Client: My target is the Cryptosporidium U6 snRNA-associated Sm-like protein LSm5: MSETPANKSQTGGGTQKGGNTILPLALIDKCIGSRIYVVMKGDKEFSGVLRGFDEYVNMVLDDVQEYGFKVDDGDSGDGNKKLKRVLVNRLETILLSGNNVAMLVPGGDPDSFNFS

My starting design is a 65-residue minibinder: VVRFPDADGVRFILLFFDPDTGELYVMYFGPDGAYLRPLEPESDDERREFVRRAREADAAAALLQ

This is the structural model for those sequences.
Amino acid sequence: MSETPANKSQTGGGTQKGGNTILPLALIDKCIGSRIYVVMKGDKEFSGVLRGFDEYVNMVLDDVQEYGFKVDDGDSGDGNKKLKRVLVNRLETILLSGNNVAMLVPGGDPDSFNFS
Amino acid sequence: VVRFPDADGVRFILLFFDPDTGELYVMYFGPDGAYLRPLEPESDDERREFVRRAREADAAAALLQ
Repeated sequence: MSETPANKSQTGGGTQKGGNTILPLALIDKCIGSRIYVVMKGDKEFSGVLRGFDEYVNMVLDDVQEYGFKVDDGDSGDGNKKLKRVLVNRLETILLSGNNVAMLVPGGDPDSFNFS
Repeated sequence: VVRFPDADGVRFILLFFDPDTGELYVMYFGPDGAYLRPLEPESDDERREFVRRAREADAAAALLQ
């Protein structure tokens, strides 16, 4: 079977751009060379320039800022402790394992996804 | 919550947040390749809960709930 009639199933370009789907690897690929924010499972987060990744989302970041959390001074008024993001390390390069990643945020600014 | 098939179909999951649109997606990675779905939280509280579940160390089950 040489060429398939499936070419017809690809209608206008909009719906054929990965189906209902923006391909996940294409979204990550657009971040190569740009800063990305990586939320790990647990409470570690990293901001870095995405050098590259593989199909398992193992990633190499450059110019890395590592963040952790500490209990903010939650002494007053609300009975809840708040976690405050704090810079805990700077690294020139890090390798992150994809199965430890919880969330990716293009842009590399930890405040851009802070849900009030 | 989003639920996935057993380990046959999915190796791991992560979230993708687009700060320009405020949209939150889940990305599925498995032997068939990768797939992306919007989560569509109904409120800011639900959105925060999705992110909280994703951060938990045992969170594969919690993310899938």

Where does it sit?

Consultant: Its first strand pairs with the target strand at Ala102 to Leu104. Its sheet covers target Pro24, Leu27 and Val57, while its first helix reaches target Gly42, Glu45 and Phe115. All structures and outcomes here are predictions, untested by experiment.

Client: Each trial edits the parent sequence, the best binder so far. Binder Met27 contacts target Leu27 and Ile28. Binder Arg55 lies against target Val39, pairs backbones with Gly42 and forms a salt bridge with Glu45. Is complex formation favoured or disfavoured by M27V/R55Y?

Consultant: Strongly disfavoured, with no reliable complex predicted. Valine's shorter reach or the lost charge could be responsible.

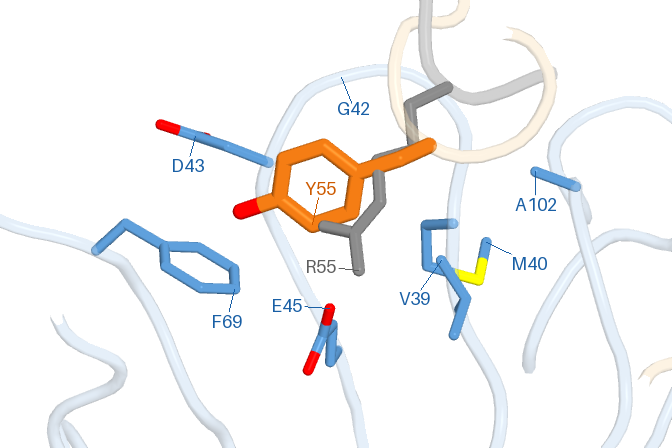
R55Y overlaid on the parent pose near target Val39 and Glu45, with the old side chain gray, the new orange and target residues blue. Here and below, any dashes link polar atoms that lie close in one sampled model; some don't hold up in repeat predictions, and the text doesn't count them.

Client: Binder Leu15 hydrogen-bonds through its backbone to target Ala102 and Leu104, and touches Met103. If L15W/R55Q were made, would binding suffer?

Consultant: Yes, severely, in the prediction. No dependable pose emerges. Tryptophan may crowd the paired strands, and glutamine cannot form a salt bridge.

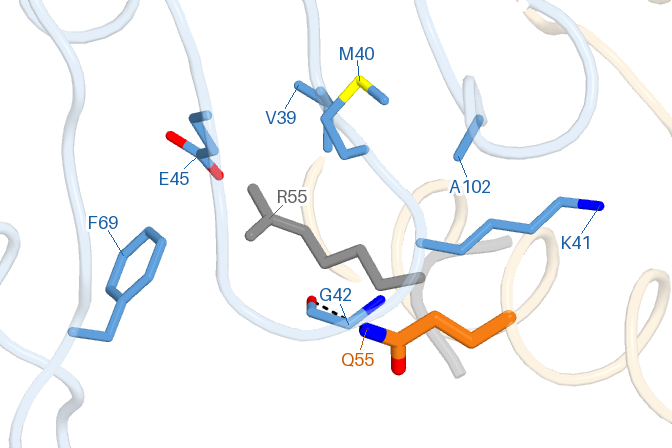
R55Q near target Val39, Gly42 and Glu45.

Client: Binder Phe12 rests on target Tyr56, Gly98 and Asn99, Tyr35 grazes target Pro24, and Arg48 meets target Phe115. Does F12I/Y35W/R48A/R55G strengthen binding?

Consultant: No, predicted binding is far weaker and the placement uncertain. Three contacting side chains shrink, and glycine may loosen the helix.

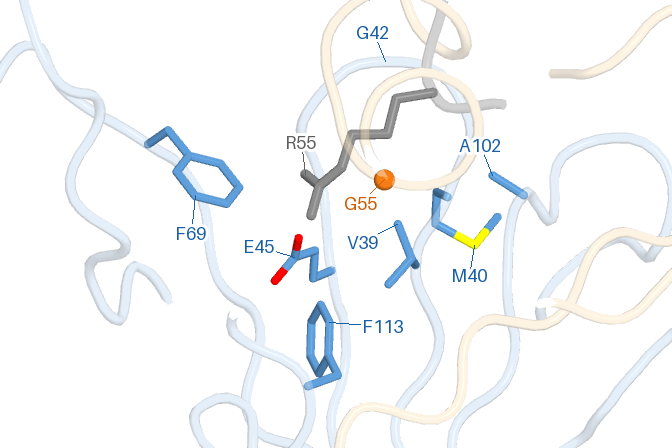
R55G overlaid on the parent pose near target Val39 and Glu45.

Client: Binder Ala54 skims target Lys41 and Ala102. Would you keep A54T/R55Q or drop it?

Consultant: Drop it; predicted binding suffers badly, with no trustworthy pose. Besides the lost salt bridge, branched threonine may suit the helix poorly.

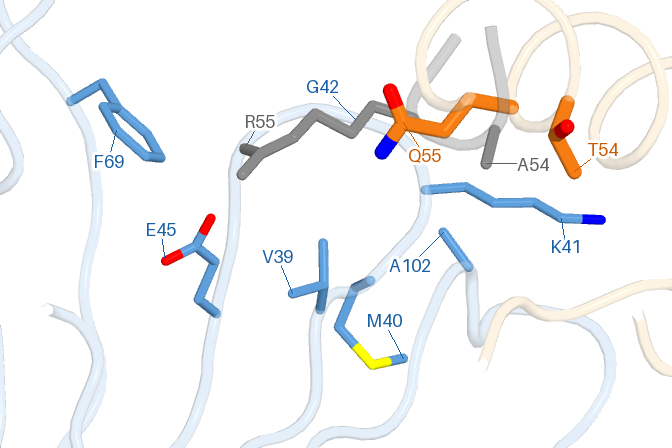
A54T/R55Q overlaid on the parent pose near target Lys41 and Glu45.

Client: Binder Phe50, in the first helix, has no consistent target contact. What's the verdict on F50L?

Consultant: Neutral, with predicted binding about unchanged, so the parent sequence stays. Leucine also stays off the interface, which probably explains the tolerance. Binder Pro19 gains target Pro106, while binder Arg48 loses target Phe115.

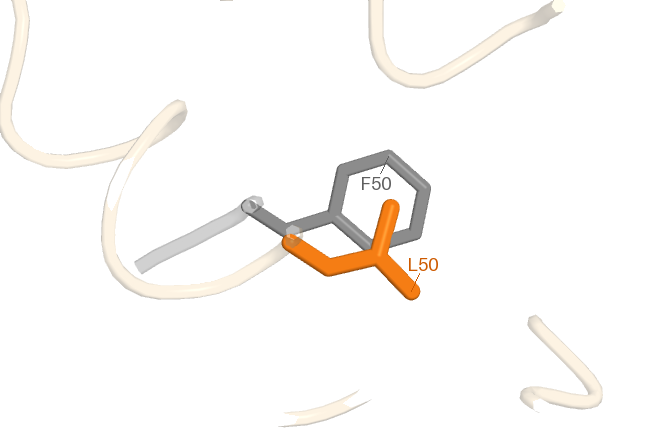
F50L, with no target residue close enough to draw.

Client: Binder Ile13, in the first strand, only brushes target Val101. I need a binder at least as good as the parent sequence. Does I13L clear that bar?

Consultant: Yes, it is predicted to surpass it, and I13L enters the parent sequence. Leucine brushes Val101 just as lightly, so contacts don't explain the gain.

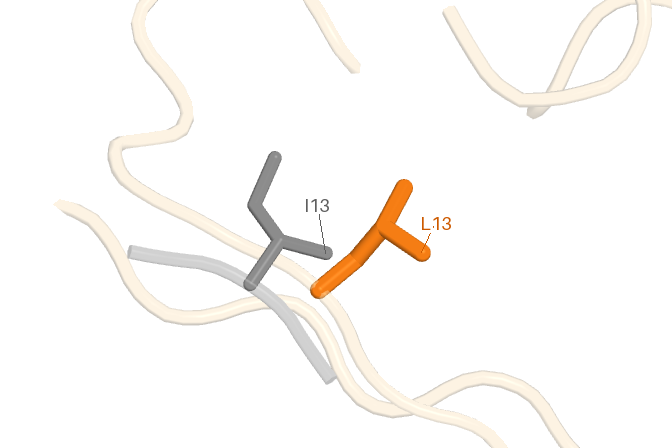
I13L, with no target residue near enough to show.

Client: Binder Leu14 nestles against target Val57, Val101 and Leu104. Binder Phe17 pairs backbones with target Leu104 and touches Val105 and Phe113. Is the complex favoured by L14M/L15F/F17A/R48K?

Consultant: It is heavily disfavoured, and no convincing pose is predicted. Three residues of the pairing strand change, and alanine probably leaves a hydrophobic gap.

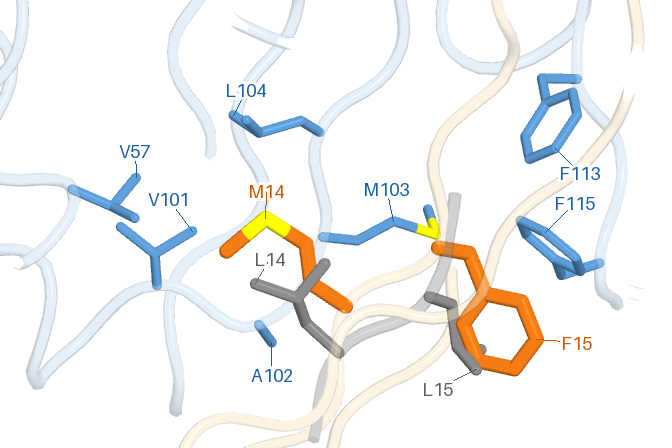
L14M and L15F near target Val57, Met103 and Leu104.

Client: Binder Val51 touches target Met103, Glu56 grazes target Lys41, and Thr21 makes no lasting contact. Would binding suffer with F12L/T21L/V51D/E56G?

Consultant: Yes, greatly, by prediction, leaving no reliable pose. Aspartate's charge beside greasy Met103 is one suspect; losing the ring at position 12 is another.

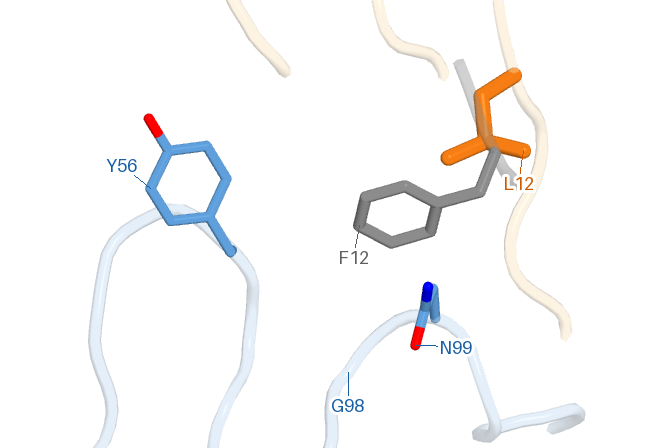
F12L overlaid on the parent pose near target Tyr56, Gly98 and Asn99.

Client: Binder Tyr35 now skims target Asn20 as well as Pro24. Does F12W/L13E/Y35R/A54V, which also revisits the first strand and helix, strengthen binding?

Consultant: No, modelled binding is much weaker. The binder shifts: its Trp12 keeps target Tyr56 and Asn99 but misses Gly98, its Val54 meets target Met103, and its Arg55 loses target Val39 and Gly42. Added bulk may displace it, despite some new contacts.

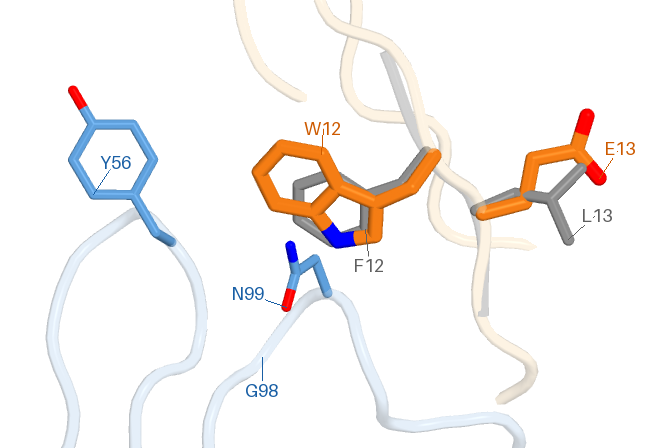
F12W and L13E with target Tyr56, Gly98 and Asn99.

Client: Back to binder Thr21, in a loop without steady target contact. Keep T21F or drop it?

Consultant: Drop it; predicted binding falls sharply and no credible pose remains. Contacts offer no explanation, though a large hydrophobic ring might disturb the loop.

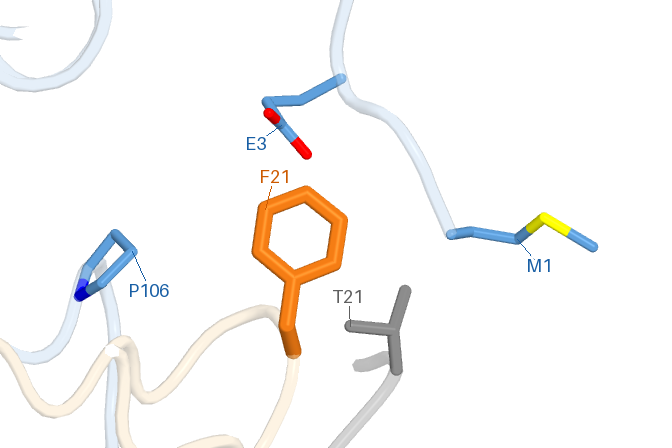
T21F overlaid on the parent pose near target Met1, Glu3 and Pro106.

Client: Binder Leu24 grazes target Met103, and Phe29 leans on target Val57. What's the verdict on L15I/L24W/F29L/R48L?

Consultant: Very unfavourable in the model, with no settled placement. Branching at 15 and bulk at 24 may disrupt the fit around Met103, but neither is isolated.

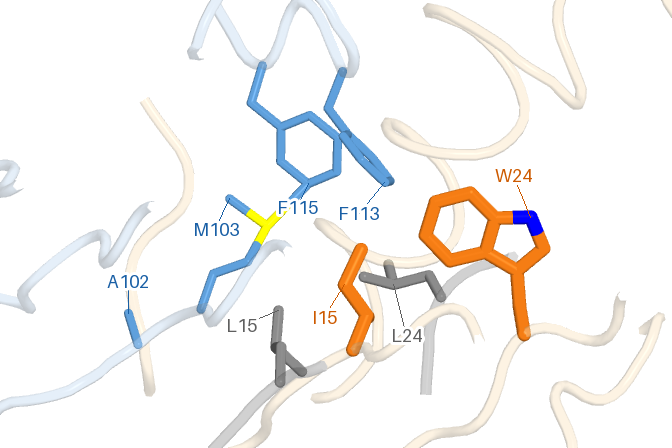
L15I and L24W near target Ala102, Met103 and Phe115.

Client: Binder Phe16 sits against target Leu27, Leu104 and Pro106. Does L14Q/F16Y/L24I/V51S at least match the parent sequence?

Consultant: No, it is predicted to fall far short, without a dependable pose. Three edits put polar groups against hydrophobic surface, where burial is probably costly.

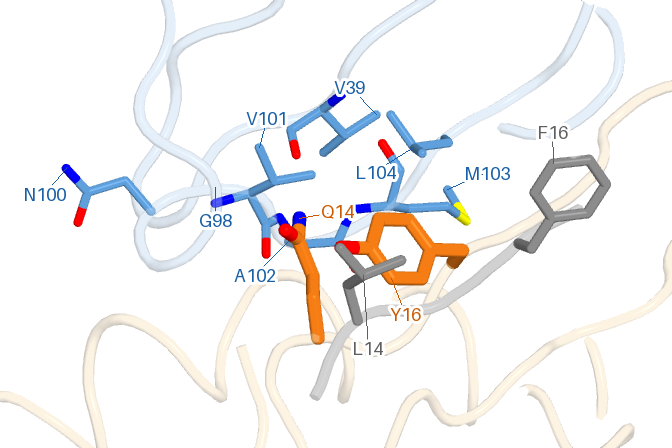
L14Q and F16Y overlaid on the parent pose near target Val101 and Leu104.

Client: At two of those same positions, is complex formation favoured by F16W/L24D?

Consultant: Strongly disfavoured; again no reliable complex is predicted. Tryptophan may overfill the space, or aspartate may destabilise the binder's sheet.

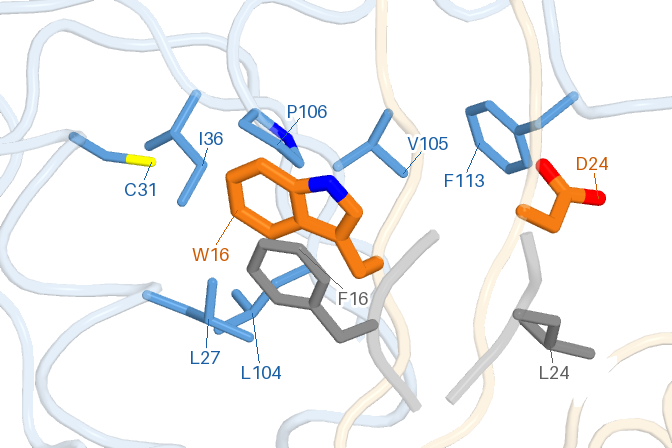
F16W and L24D overlaid on the parent pose near target Leu27, Leu104 and Pro106.

Client: Binder Ala34 hydrogen-bonds to target Thr21 and touches Pro24, while Gly33 has no steady contact. Would G33L/A34F/R55Q/E56Y hurt binding?

Consultant: Yes, predicted binding suffers, and the pose shifts. Binder Phe34 reaches target Pro24 and Leu25 but loses Thr21. Binder Tyr56 hydrogen-bonds to target Asp43, and binder Gln55 keeps target Val39 and Gly42 without the salt bridge. Glutamine there can evidently support a pose, but the gains seem not to cover the losses.

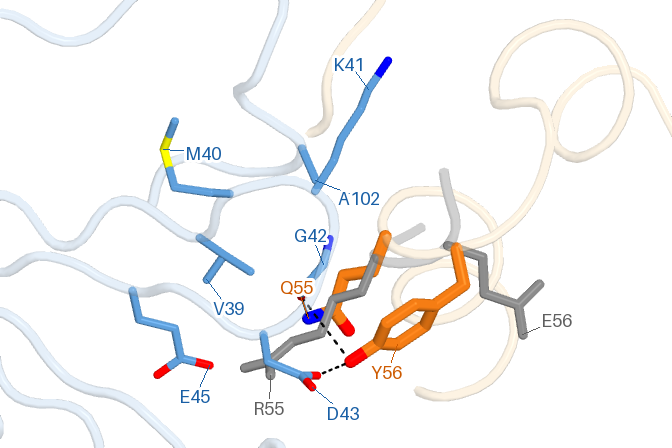
R55Q and E56Y near target Gly42, Asp43 and Glu45.

Client: Binder Asp58, in the second helix, has no regular target contact. Does D58S strengthen binding?

Consultant: No, predicted binding stays about the same, and the edit isn't retained. Serine merely brushes target Lys41, probably too lightly to matter.

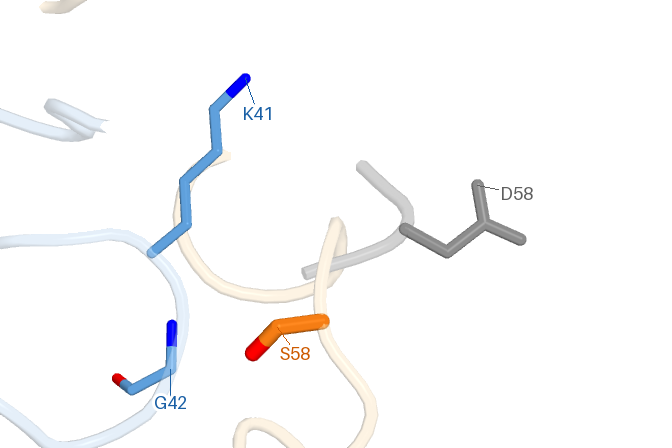
D58S near target Lys41 and Gly42, with the old binder overlaid on the new pose.

Client: Binder Tyr35 is marginal, near target Asn20 and Pro24, and Ala62 has no steady contact. Keep Y35E/A62D or drop it?

Consultant: Either way; predicted binding hardly moves, so the parent sequence stands. Glu35 still grazes target Pro24, and binder Ala54 gains target Ala102. Both new charges probably remain in solvent.

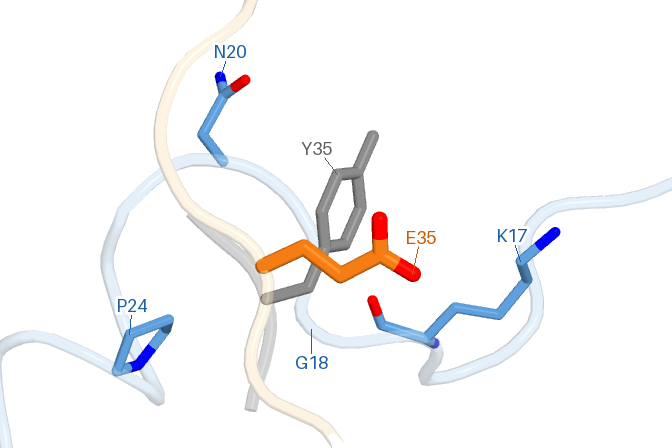
Y35E near target Lys17, Asn20 and Pro24.

Client: Binder Val1 makes no steady contact, Arg47 touches target Phe115, and Met27 covers target Pro24, Leu27 and Ile28. With Phe12 still on target Tyr56, Gly98 and Asn99, what's the verdict on V1P/F12Y/M27L/R47F?

Consultant: Favourable: predicted binding improves, and all four join the parent sequence. Binder Tyr12 hydrogen-bonds to the target Tyr56 backbone, binder Leu27 meets target Pro24 and Leu25, and binder Phe47 lies against target Phe115. Binder Phe16, Tyr25 and Phe29 also gain contacts. The hydrogen bond and aromatic pairing plausibly help, but credit can't be divided.

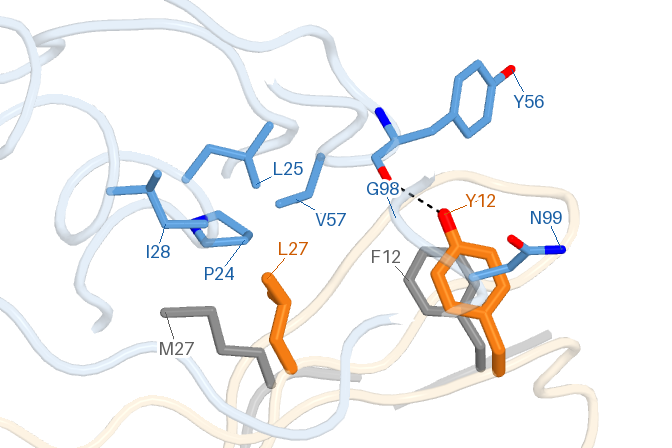
F12Y and M27L near target Pro24, Leu25, Tyr56 and Asn99.

Client: Binder Asp32 and Ala34 now graze target Thr15, and Ala34 also skims Pro24. Does D32S/A34V at least equal the parent sequence?

Consultant: Yes, it is predicted to beat it, so both edits carry forward. Val34 settles onto target Pro24, Ser32 has no steady contact, and binder Ala54 gains a backbone hydrogen bond to target Lys41. Valine suits strands and may cover the proline better, though its effect isn't isolated.

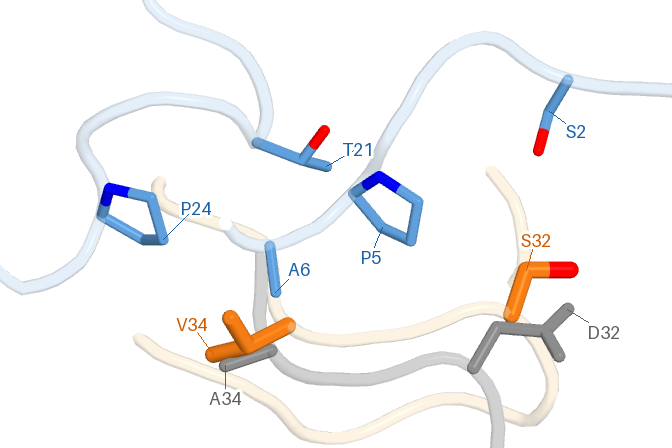
A34V and D32S near target Thr21 and Pro24.

Client: Which design is best overall?

Consultant: That one, carrying V1P/F12Y/I13L/M27L/D32S/A34V/R47F, with a confidently modelled interface and far better predicted binding than the start. Its sequence is: PVRFPDADGVRYLLLFFDPDTGELYVLYFGPSGVYLRPLEPESDDEFREFVRRAREADAAAALLQ

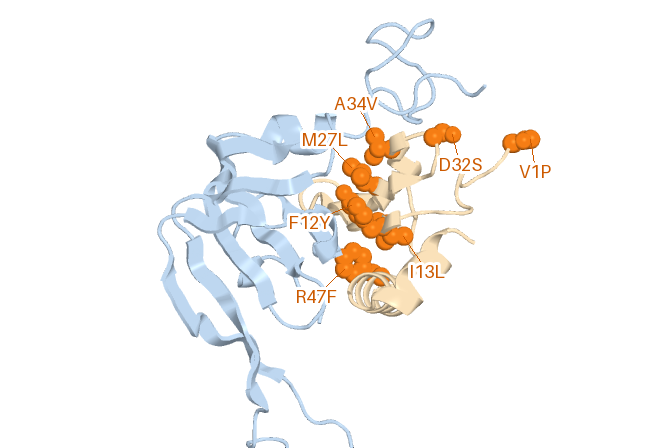
The final complex, with the target pale blue, the binder pale orange and changed side chains as orange spheres.

Client: So what does this target want?

Consultant: The predictions favour a hydrophobic strand, binder Leu14, Leu15, Phe16 and Phe17, paired along target Ala102 to Leu104. Before it, they favour Leu13 and a Tyr12 able to hydrogen-bond to the target Tyr56 backbone. Nonpolar binder Leu27, Val34 and Leu36 cover target Pro24, Leu25 and Leu27, while binder Phe29 covers target Tyr56 and Val57. On the helix, they favour aromatic Phe47 against target Phe115, small hydrophobic Val51 against target Met103, and positive Arg55 at target Glu45.

They disfavour phenylalanine at binder position 21. Also avoid polar or oversized replacements at 14 to 16, shrinking Phe17, polar residues at 51 and replacing Arg55, although those warnings rest on combined edits.